# Mutating an antibody Fv against a TfoX family protein

The target was a bacterial TfoX family protein, possibly a single domain of it. Its site was a largely helical surface, rich in acidic side chains with hydrophobic residues among them.

Target sequence: MTAKSEFIQYVLELLQPLGGVTAKAMFGGFGVYRRGVMVELIANETLYLKADDINRPDFEAQKLEPFRYQKKDKVFAMSYYQAPPEAMEESELLCEWVEGAYAAAARGDRKKITKPRAKKKKGNIQR

Starting Fv: VH: QVQLVQSGAEVKKPGASVKVSCKAFGYTYRVPELHWVRQAPGQGLEWVGWILFYSGITNYAQKFQGRVTMTRDTSISTAYMELSRLRSDDTAVYYCARRNFATGALDIWGQGTMVTVSS VL: DIQMTQSPSSVSASVGDRVTIACRASESIGFLLNWYQQRPGKAPQLLIYAASDLESGVPSRFSGSGSGTDFTLTINSLQPEDFATYYCQQFKGSSWTFGGGTKLEIK

This is the structural model for those sequences.
Amino acid sequence: MTAKSEFIQYVLELLQPLGGVTAKAMFGGFGVYRRGVMVELIANETLYLKADDINRPDFEAQKLEPFRYQKKDKVFAMSYYQAPPEAMEESELLCEWVEGAYAAAARGDRKKITKPRAKKKKGNIQR
Amino acid sequence: QVQLVQSGAEVKKPGASVKVSCKAFGYTYRVPELHWVRQAPGQGLEWVGWILFYSGITNYAQKFQGRVTMTRDTSISTAYMELSRLRSDDTAVYYCARRNFATGALDIWGQGTMVTVSS
Amino acid sequence: DIQMTQSPSSVSASVGDRVTIACRASESIGFLLNWYQQRPGKAPQLLIYAASDLESGVPSRFSGSGSGTDFTLTINSLQPEDFATYYCQQFKGSSWTFGGGTKLEIK
């Protein structure tokens, strides 16, 4: 079993109490899903958790960094933040942080669906 | 599931300090972030600050900077709020409350601790 | 600090009435607003989070709406147990702030 395989198995073991957690290989790492919603990513044996305006301050207060990648000459940050180191040592704590990540991911999906429509309205125009 | 139980009422003189405790009980999930909120008699709710329970990082309301210290003991699942240089307008019920990371809100509250400051 | 202004400061209403409580932020807070209920002598209880989402176990007669700076809590068929003080609270800023509260008295 590779070091990457061992790390993802460890993460899945820690998250077993949540239920419905799966992983898929992705470019350079893994996407981690709960009930079909991507809630984490793994890159270079580092776990990152989905964040939005609600839970981001809790990562920033600990000076935890977002996942960054380079595209052309610029560096971009994704809305996924390093898991707190203490959470990686205790299943119950990691599960609490991941509940926050799942809620952030779910809110993102809902906002996409409920975005305001164009002013032109109604009837046959809304198609 | 999670319960927060606070220490008992305190009577203090002006200039003294008070230290209120808040112990978490529950077996399913931990309490990663704990807030303190106070309420003077007949008044509204006032946020004092928060502590990240496992790292110990704090954030205090400006009004309390320099007078409040929040700490914790992870071995006994207990958080503390200490307020120094007490004055009569610090008389209030002091609540601890858990932040739910999924909602971003304070969903579990302690029973409150009455702190009375009088000469 | 982001100031939260609640209105009215108090209201009297009868069982079965519809009551609306307003909350205004001094700057945009998006949807980062919670509502709490506090019955006399008790700790506050969460009613609504993220402006409009009901906490588990909260009756459907409660609803929240708004975004940005203007928010509303509505109770659609006032019950005797709804006699309480209601607080809005923002959590966009590094310092959290509550509204001044609205005391609801049942006639």
């Amino acid at each position: 079993m590779t070091a990457k395989s061992e790390f993802i198995q460890y993460v899945l073991e820690l998250l077993q109490p949540l239920g419905g957690v799966t992983a898929k290989a992705m470019f350079g790492g893994f996407g981690v899903y709960r009930r079909g919603v991507m809630v984490e990513l793994i890159a270079n044996e580092t776990l990152y958790l989905k964040a939005d305006d609600i839970n981001r301050p809790d990562f920033e207060a600990q000076k935890l960094e977002p996942f960054r990648y380079q595209k052309k000459d610029k560096v971009f940050a994704m809305s996924y933040y390093q898991a707190p180191p203490e959470a990686m040592e205790e299943s119950e704590l990691l599960c609490e942080w991941v509940e926050g990540a799942y809620a952030a991911a779910a809110r993102g999906d809902r906002k996409k669906i409920t975005k305001p429509r164009a002013k032109k309205k109604k009837g046959n125009i809304q198609r | 599931q999670v319960q927060l139980v606070q220490s008992g009422a305190e009577v203090k003189k002006p200039g003294a300090s008070v230290k209120v405790s808040c112990k978490a009980f529950g077996y399913t999930y931990r309490v990663p972030e704990l807030h303190w909120v106070r309420q003077a008699p007949g008044q509204g709710l006032e946020w004092v600050g928060w502590i990240l329970f496992y790292s110990g990082i704090t954030n205090y309301a400006q009004k309390f900077q320099g007078r409040v210290t929040m700490t914790r003991d992870t071995s006994i699942s207990t958080a503390y709020m200490e307020l120094s240089r007490l004055r009569s307008d610090d008389t209030a019920v002091y609540y601890c409350a858990r932040r739910n990371f999924a909602t971003g809100a304070l969903d579990i509250w302690g029973q409150g601790t009455m702190v009375t400051v009088s000469s | 600090d982001i100031q939260m202004t609640q209105s009215p400061s108090s209201v009297s209403a009868s069982v079965g009435d519809r009551v609306t409580i307003a909350c205004r932020a001094s700057e945009s807070i998006g949807f980062l607003l919670n509502w709490y209920q506090q019955r006399p002598g008790k700790a506050p209880q969460l009613l609504i989070y993220a402006a409009s989402d009901l906490e588990s176990g909260v009756p459907s007669r409660f609803s929240g709406s708004g975004s940005g700076t203007d928010f509303t809590l509505t109770i659609n068929s006032l019950q005797p147990e709804d006699f309480a003080t209601y607080y809005c609270q923002q959590f966009k800023g590094s310092s959290w702030t509550f509204g001044g509260g609205t005391k609801l008295e049942i006639k």

All structures and binding outcomes here came from a predictive model, and none was measured in an assay. Residues were numbered sequentially along each chain. Each mutant was made from the running best, initially the starting Fv, and its mutations were carried forward only where stated.

## The heavy-chain CDR3 and its neighbours

The first mutant was heavy-chain R99W/A102P. R99 had formed a salt bridge with target D58 and a hydrogen bond to the backbone of target I54, while the A102 backbone had bonded to target R107. It was predicted to bind far worse, and the model could not place it reliably. Tryptophan lacks arginine's charge and proline constrains the backbone, so either could have been responsible.

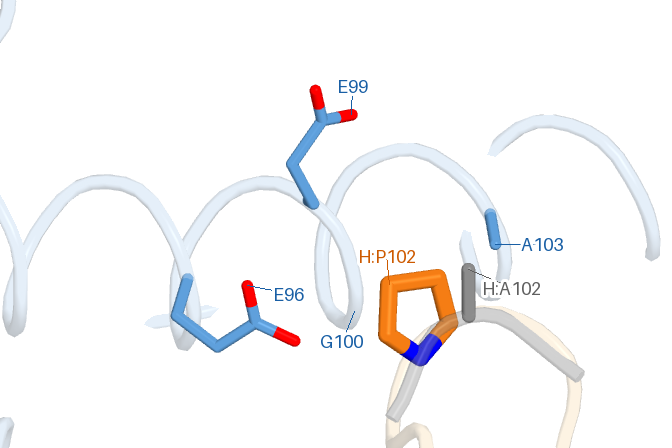
Heavy-chain A102P is overlaid on the earlier pose near target E96, E99, G100 and A103, with the old side chain gray, the new one orange and the target blue. Each close-up shows one of several predicted models, with close polar atoms joined by dashes; the discussion ignores those that don't recur across predictions.

Heavy-chain R99Y/F101M replaced the same arginine along with a phenylalanine that had rested against target D58, E96 and W97. Predicted binding was greatly reduced, with no dependable pose. Leaving target D58 without a positive partner was a plausible cause, though the mutations were not separated.

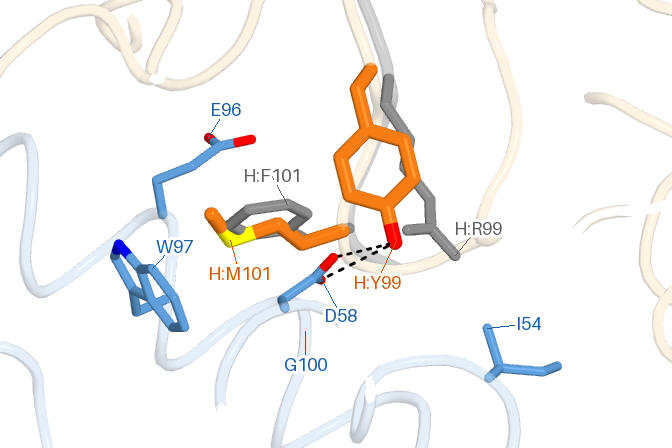
Heavy-chain R99Y/F101M is shown with target I54, D58, E96 and W97.

Next came heavy-chain Y27K/T103N with light-chain L32I. The heavy-chain residues had only grazed target E92 and I54, respectively, whereas the leucine lay against target D53 and I54. Predicted binding was essentially unchanged. Light-chain I32 and heavy-chain N103 kept the old contacts, while heavy-chain K27 made no lasting one. Heavy-chain R30 moved its salt bridge from target E92 to E96, and heavy-chain Y29 settled against target E92, suggesting an even trade.

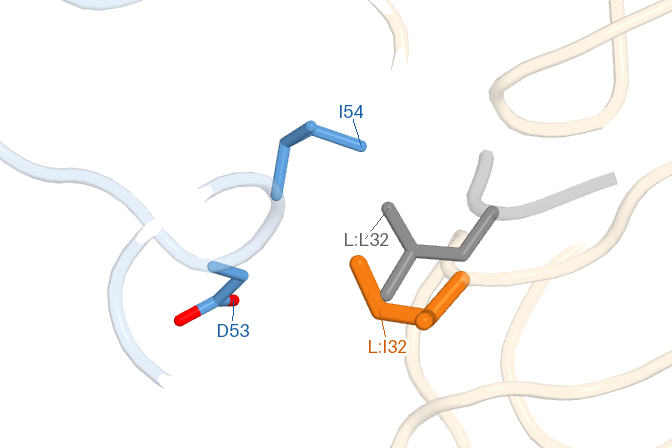
Light-chain L32I is shown beside target D53 and I54.

Heavy-chain Y54V/F101A exchanged two aromatics, the first touching target L93 and the second target D58, E96 and W97. By the model, this mutant was much less likely to bind. No credible complex emerged, perhaps because the smaller side chains covered too little hydrophobic surface.

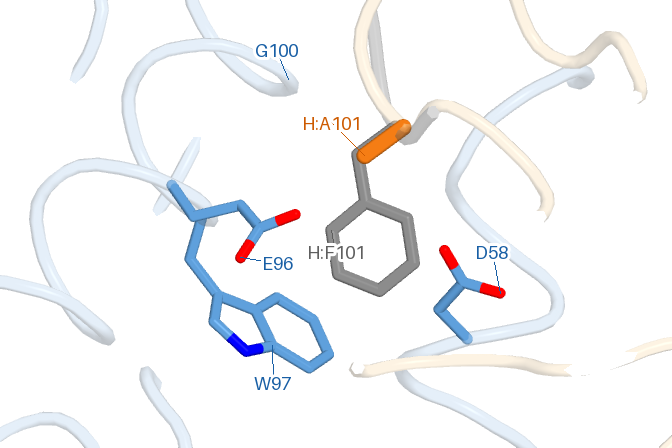
Heavy-chain F101A is shown with target D58, E96 and W97.

## Across the heavy-chain loops

In heavy-chain R30K/W50L/L52A, the arginine had paired with target E90 and E92 and touched L93, while W50 and L52 had met target A61 and Q62. The predicted effect was negative. Heavy-chain K30 only brushed target E96, L50 had no stable contact, and A52 scarcely reached target Q62. Keeping the charge did not preserve the salt bridges here, although lost packing may have mattered as much.

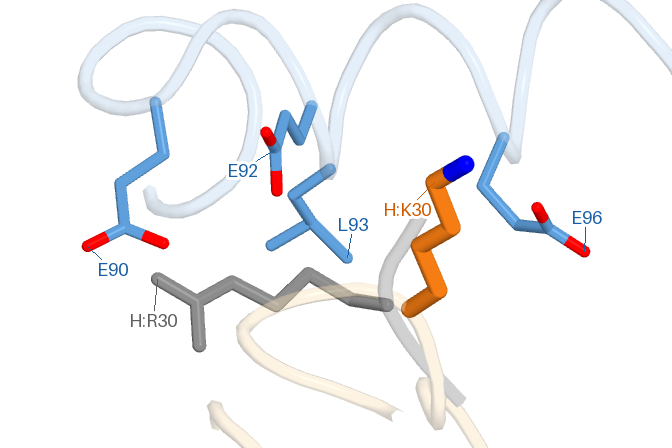
Heavy-chain R30K is shown among target E90, E92, L93 and E96.

Heavy-chain Y29L/R30H/R99V altered a tyrosine skimming target E92 and E96, plus the arginines paired with target E90, E92 and D58. Predicted binding fell sharply, and the pose was uncertain. Removing two positive charges probably suited this acidic surface poorly.

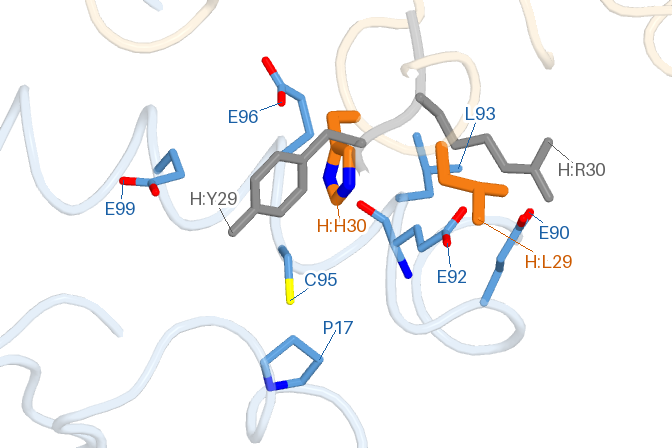
Heavy-chain Y29L/R30H is overlaid on the earlier pose near target E90, E92, L93 and E96.

Heavy-chain E33N/G104I was combined with light-chain L32G. E33 had sat near the like charge of target D58, G104 had grazed target I54, and L32 had covered target D53 and I54. The combination was predicted to bind far worse and had no reliable placement. Any relief of repulsion may have been outweighed by lost leucine packing or by a branched side chain replacing a flexible glycine.

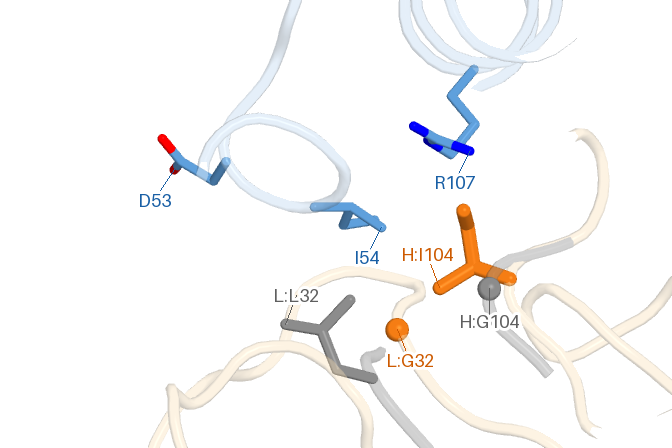
Heavy-chain G104I and light-chain L32G are shown with target D53, I54 and R107.

Heavy-chain S55N/R98E/R99L followed. S55 had lightly touched target Q62 and E86, R98 had no lasting target contact, and R99 had held target I54 and D58. The predicted effect was strongly negative, leaving no trustworthy pose. The loop had become more negative and lost its partner for target D58, both plausible penalties.

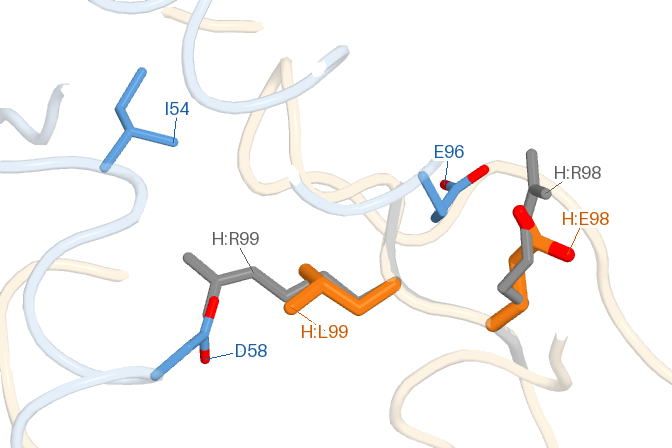
Heavy-chain R98E/R99L is overlaid on the earlier pose near target I54, D58 and E96.

## The light-chain CDR3 and heavy-chain CDR1

Heavy-chain Y29N was paired with light-chain S94F. The tyrosine had made glancing contact with target E92 and E96, and the serine had no steady partner on the target. Predicted binding was improved, and this mutant became the running best. Light-chain F94 lay against target P57, E60 and A61, while heavy-chain N29 made no persistent contact. The ring's added packing was a likely contributor, but neither mutation was tested alone.

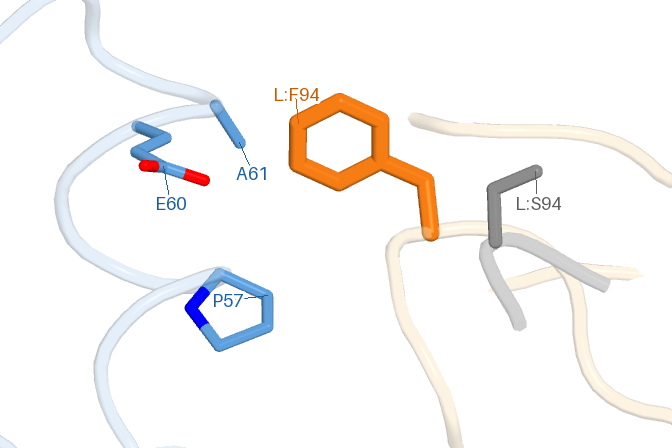
Light-chain S94F is shown with target P57, E60 and A61.

Heavy-chain N29Y/L34I changed two residues that lacked steady target contacts. The model rated it less likely to bind. The restored tyrosine touched target L18, C95 and E96, and heavy-chain I34 still did not engage the target. These contacts did not explain the decline.

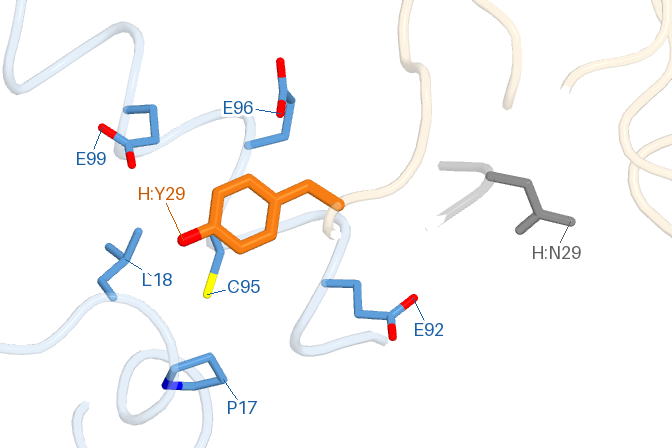
Heavy-chain N29Y is shown near target L18, C95 and E96, with the old binder overlaid on the new pose.

Heavy-chain R99E came with light-chain L32I/F94Y. The arginine had bonded to target I54 and D58, the leucine had met target D53 and I54, and the phenylalanine had covered target P57, E60 and A61. Predicted binding was severely reduced, with no settled pose. Repulsion between the new glutamate and target D58 seemed the likeliest cause, since the light-chain changes were conservative.

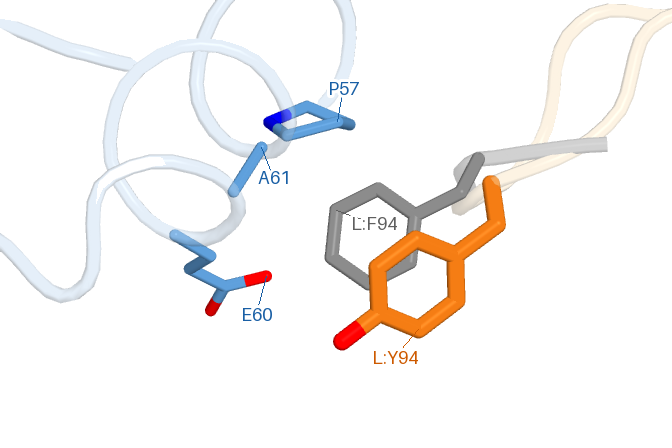
Light-chain F94Y is overlaid on the earlier pose beside target P57, E60 and A61.

## The heavy-chain CDR3 near target D58 and W97

In heavy-chain T28H/F101L/A102N, the original residues had respectively brushed target E92, leaned on target D58 and W97, and bonded through the backbone to target R107. This mutant was predicted to bind much worse and could not be positioned with confidence. A poorer fit of the reshaped CDR3 was possible, but there were no contacts to check this against.

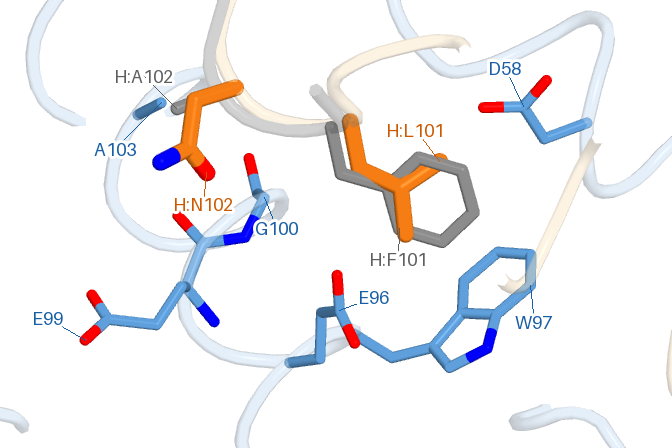
Heavy-chain F101L/A102N is shown with target D58, E96, W97 and A103.

Heavy-chain R99T/F101M/G104R changed the arginine bonded to target I54 and D58, the ring against target D58 and W97, and the glycine grazing target I54. The predicted effect was positive, making this the running best. In a shifted pose, heavy-chain T99 had no steady contact, but R104 lay against target I54 and D58 and supplied both the backbone hydrogen bond and the salt bridge. Heavy-chain M101 met target E96 and W97, and heavy-chain R30 and P32 gained packing against target E90 and L93, respectively.

The new arginine appeared to have inherited the old one's job. That would explain the contrast with the earlier mutants that removed heavy-chain R99, including one carrying F101M, since none had supplied a replacement.

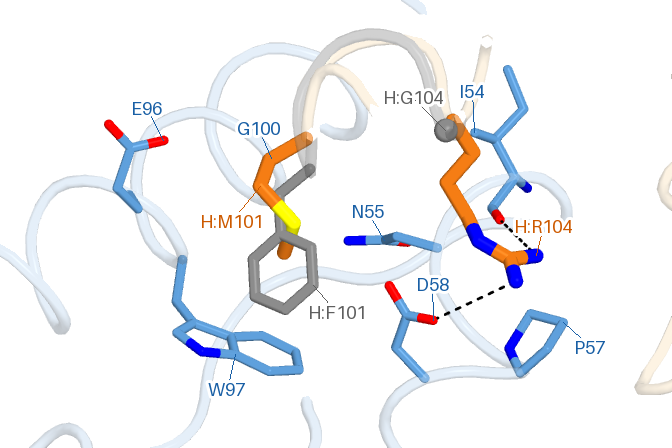
Heavy-chain F101M/G104R is shown with target I54, D58, E96 and W97.

## The CDR1 loops and heavy-chain CDR2

Heavy-chain N29Y was then combined with light-chain F31Y. The asparagine had no regular target contact, and the phenylalanine had rested on target I54. Predicted binding was reduced. Light-chain Y31 kept that contact and heavy-chain Y29 skimmed target E96, but the pose moved. Heavy-chain E33 and R104 gained packing against target D58 and P57, while heavy-chain R30 lost its packing against target E90 and E92, and P32 against target L93. Loosening that edge may have outweighed the gains.

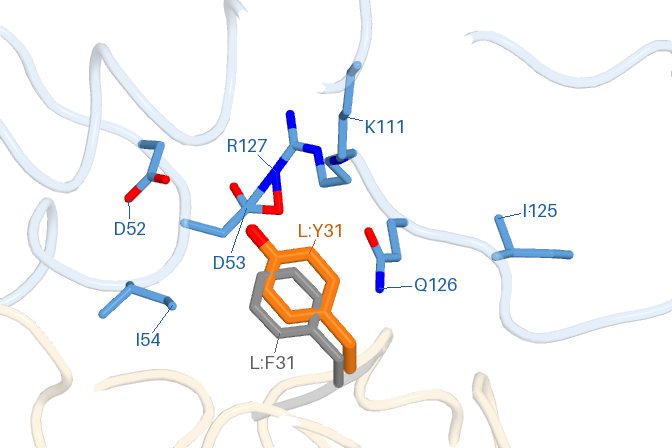
Light-chain F31Y is shown near target D52, D53 and I54.

Heavy-chain L52F with light-chain F31Y changed residues that had touched target Q62 and I54, respectively. By the model, the pair was far less likely to bind. Yet heavy-chain F52 reached target D58, Q62 and W97, and light-chain Y31 stayed on target I54. Heavy-chain S55 also gained a hydrogen bond to target Q62, and R104 a contact with target P57. The added contacts did not account for the result.

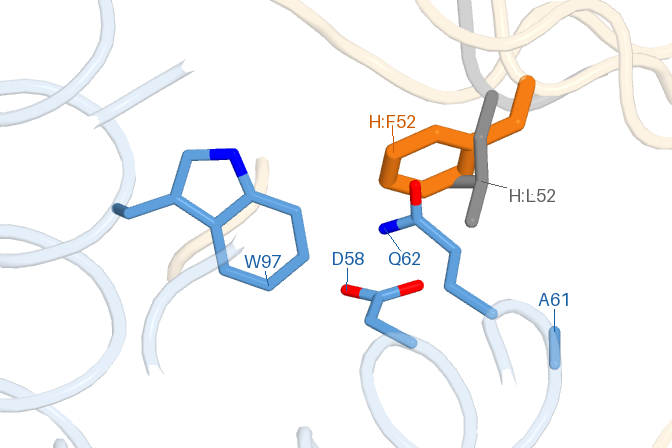
Heavy-chain L52F is shown with target D58, A61, Q62 and W97.

Heavy-chain E33N/L52H replaced the glutamate near target D58 and the leucine against target Q62. It was predicted to bind far worse, and no reliable complex formed. Histidine may have fitted the leucine's space poorly, or the glutamate may have had a structural role despite its charge.

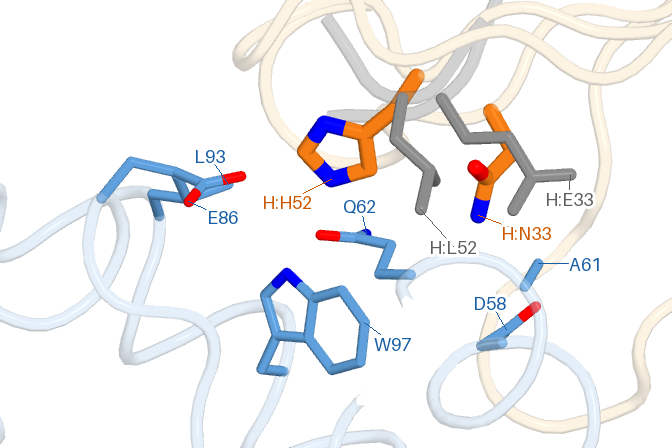
Heavy-chain E33N/L52H is shown near target D58, A61, Q62 and W97.

## The whole interface

The overall best design carried heavy-chain Y29N/R99T/F101M/G104R and light-chain S94F. It was predicted to bind far better than the starting Fv, with a confidently modelled interface.

Final Fv: VH: QVQLVQSGAEVKKPGASVKVSCKAFGYTNRVPELHWVRQAPGQGLEWVGWILFYSGITNYAQKFQGRVTMTRDTSISTAYMELSRLRSDDTAVYYCARTNMATRALDIWGQGTMVTVSS VL: DIQMTQSPSSVSASVGDRVTIACRASESIGFLLNWYQQRPGKAPQLLIYAASDLESGVPSRFSGSGSGTDFTLTINSLQPEDFATYYCQQFKGFSWTFGGGTKLEIK

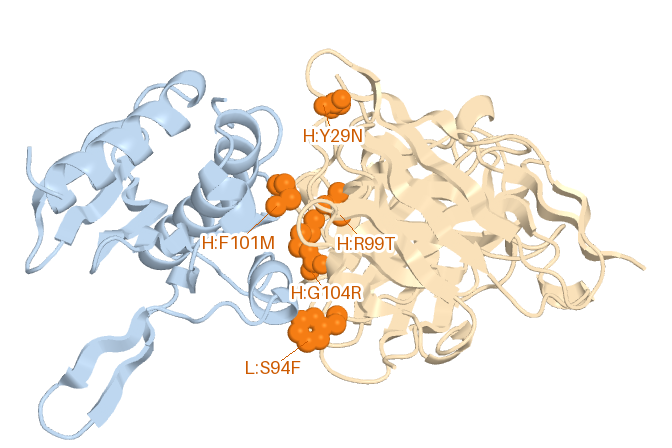
The final complex is shown with the target pale blue, the binder pale orange and side chains that differ from the start as orange spheres.

Most consistently, the predictions favored a heavy-chain CDR3 arginine reaching target D58 and the I54 backbone, from either position 99 or 104. Heavy-chain R30 paired with target E90 and E92, and the heavy-chain A102 backbone bonded to target R107.

Around these, the predictions favored hydrophobic cover: methionine or phenylalanine at heavy-chain 101 against target W97, heavy-chain P32 and Y54 on target L93, and heavy-chain W50, L52 and I57 along target A61 and Q62. Light-chain F31, L32 and F91 surrounded target I54, and light-chain F94 covered target P57, E60 and A61.

They disfavored leaving target D58 without an arginine, and shrinking the packing residues to much smaller ones. Mutants carrying heavy-chain N29Y, E33N or a replacement for L52, or light-chain F31Y, were also predicted to bind worse, although each of these came with other mutations. Extra contacts alone did not ensure better predicted binding.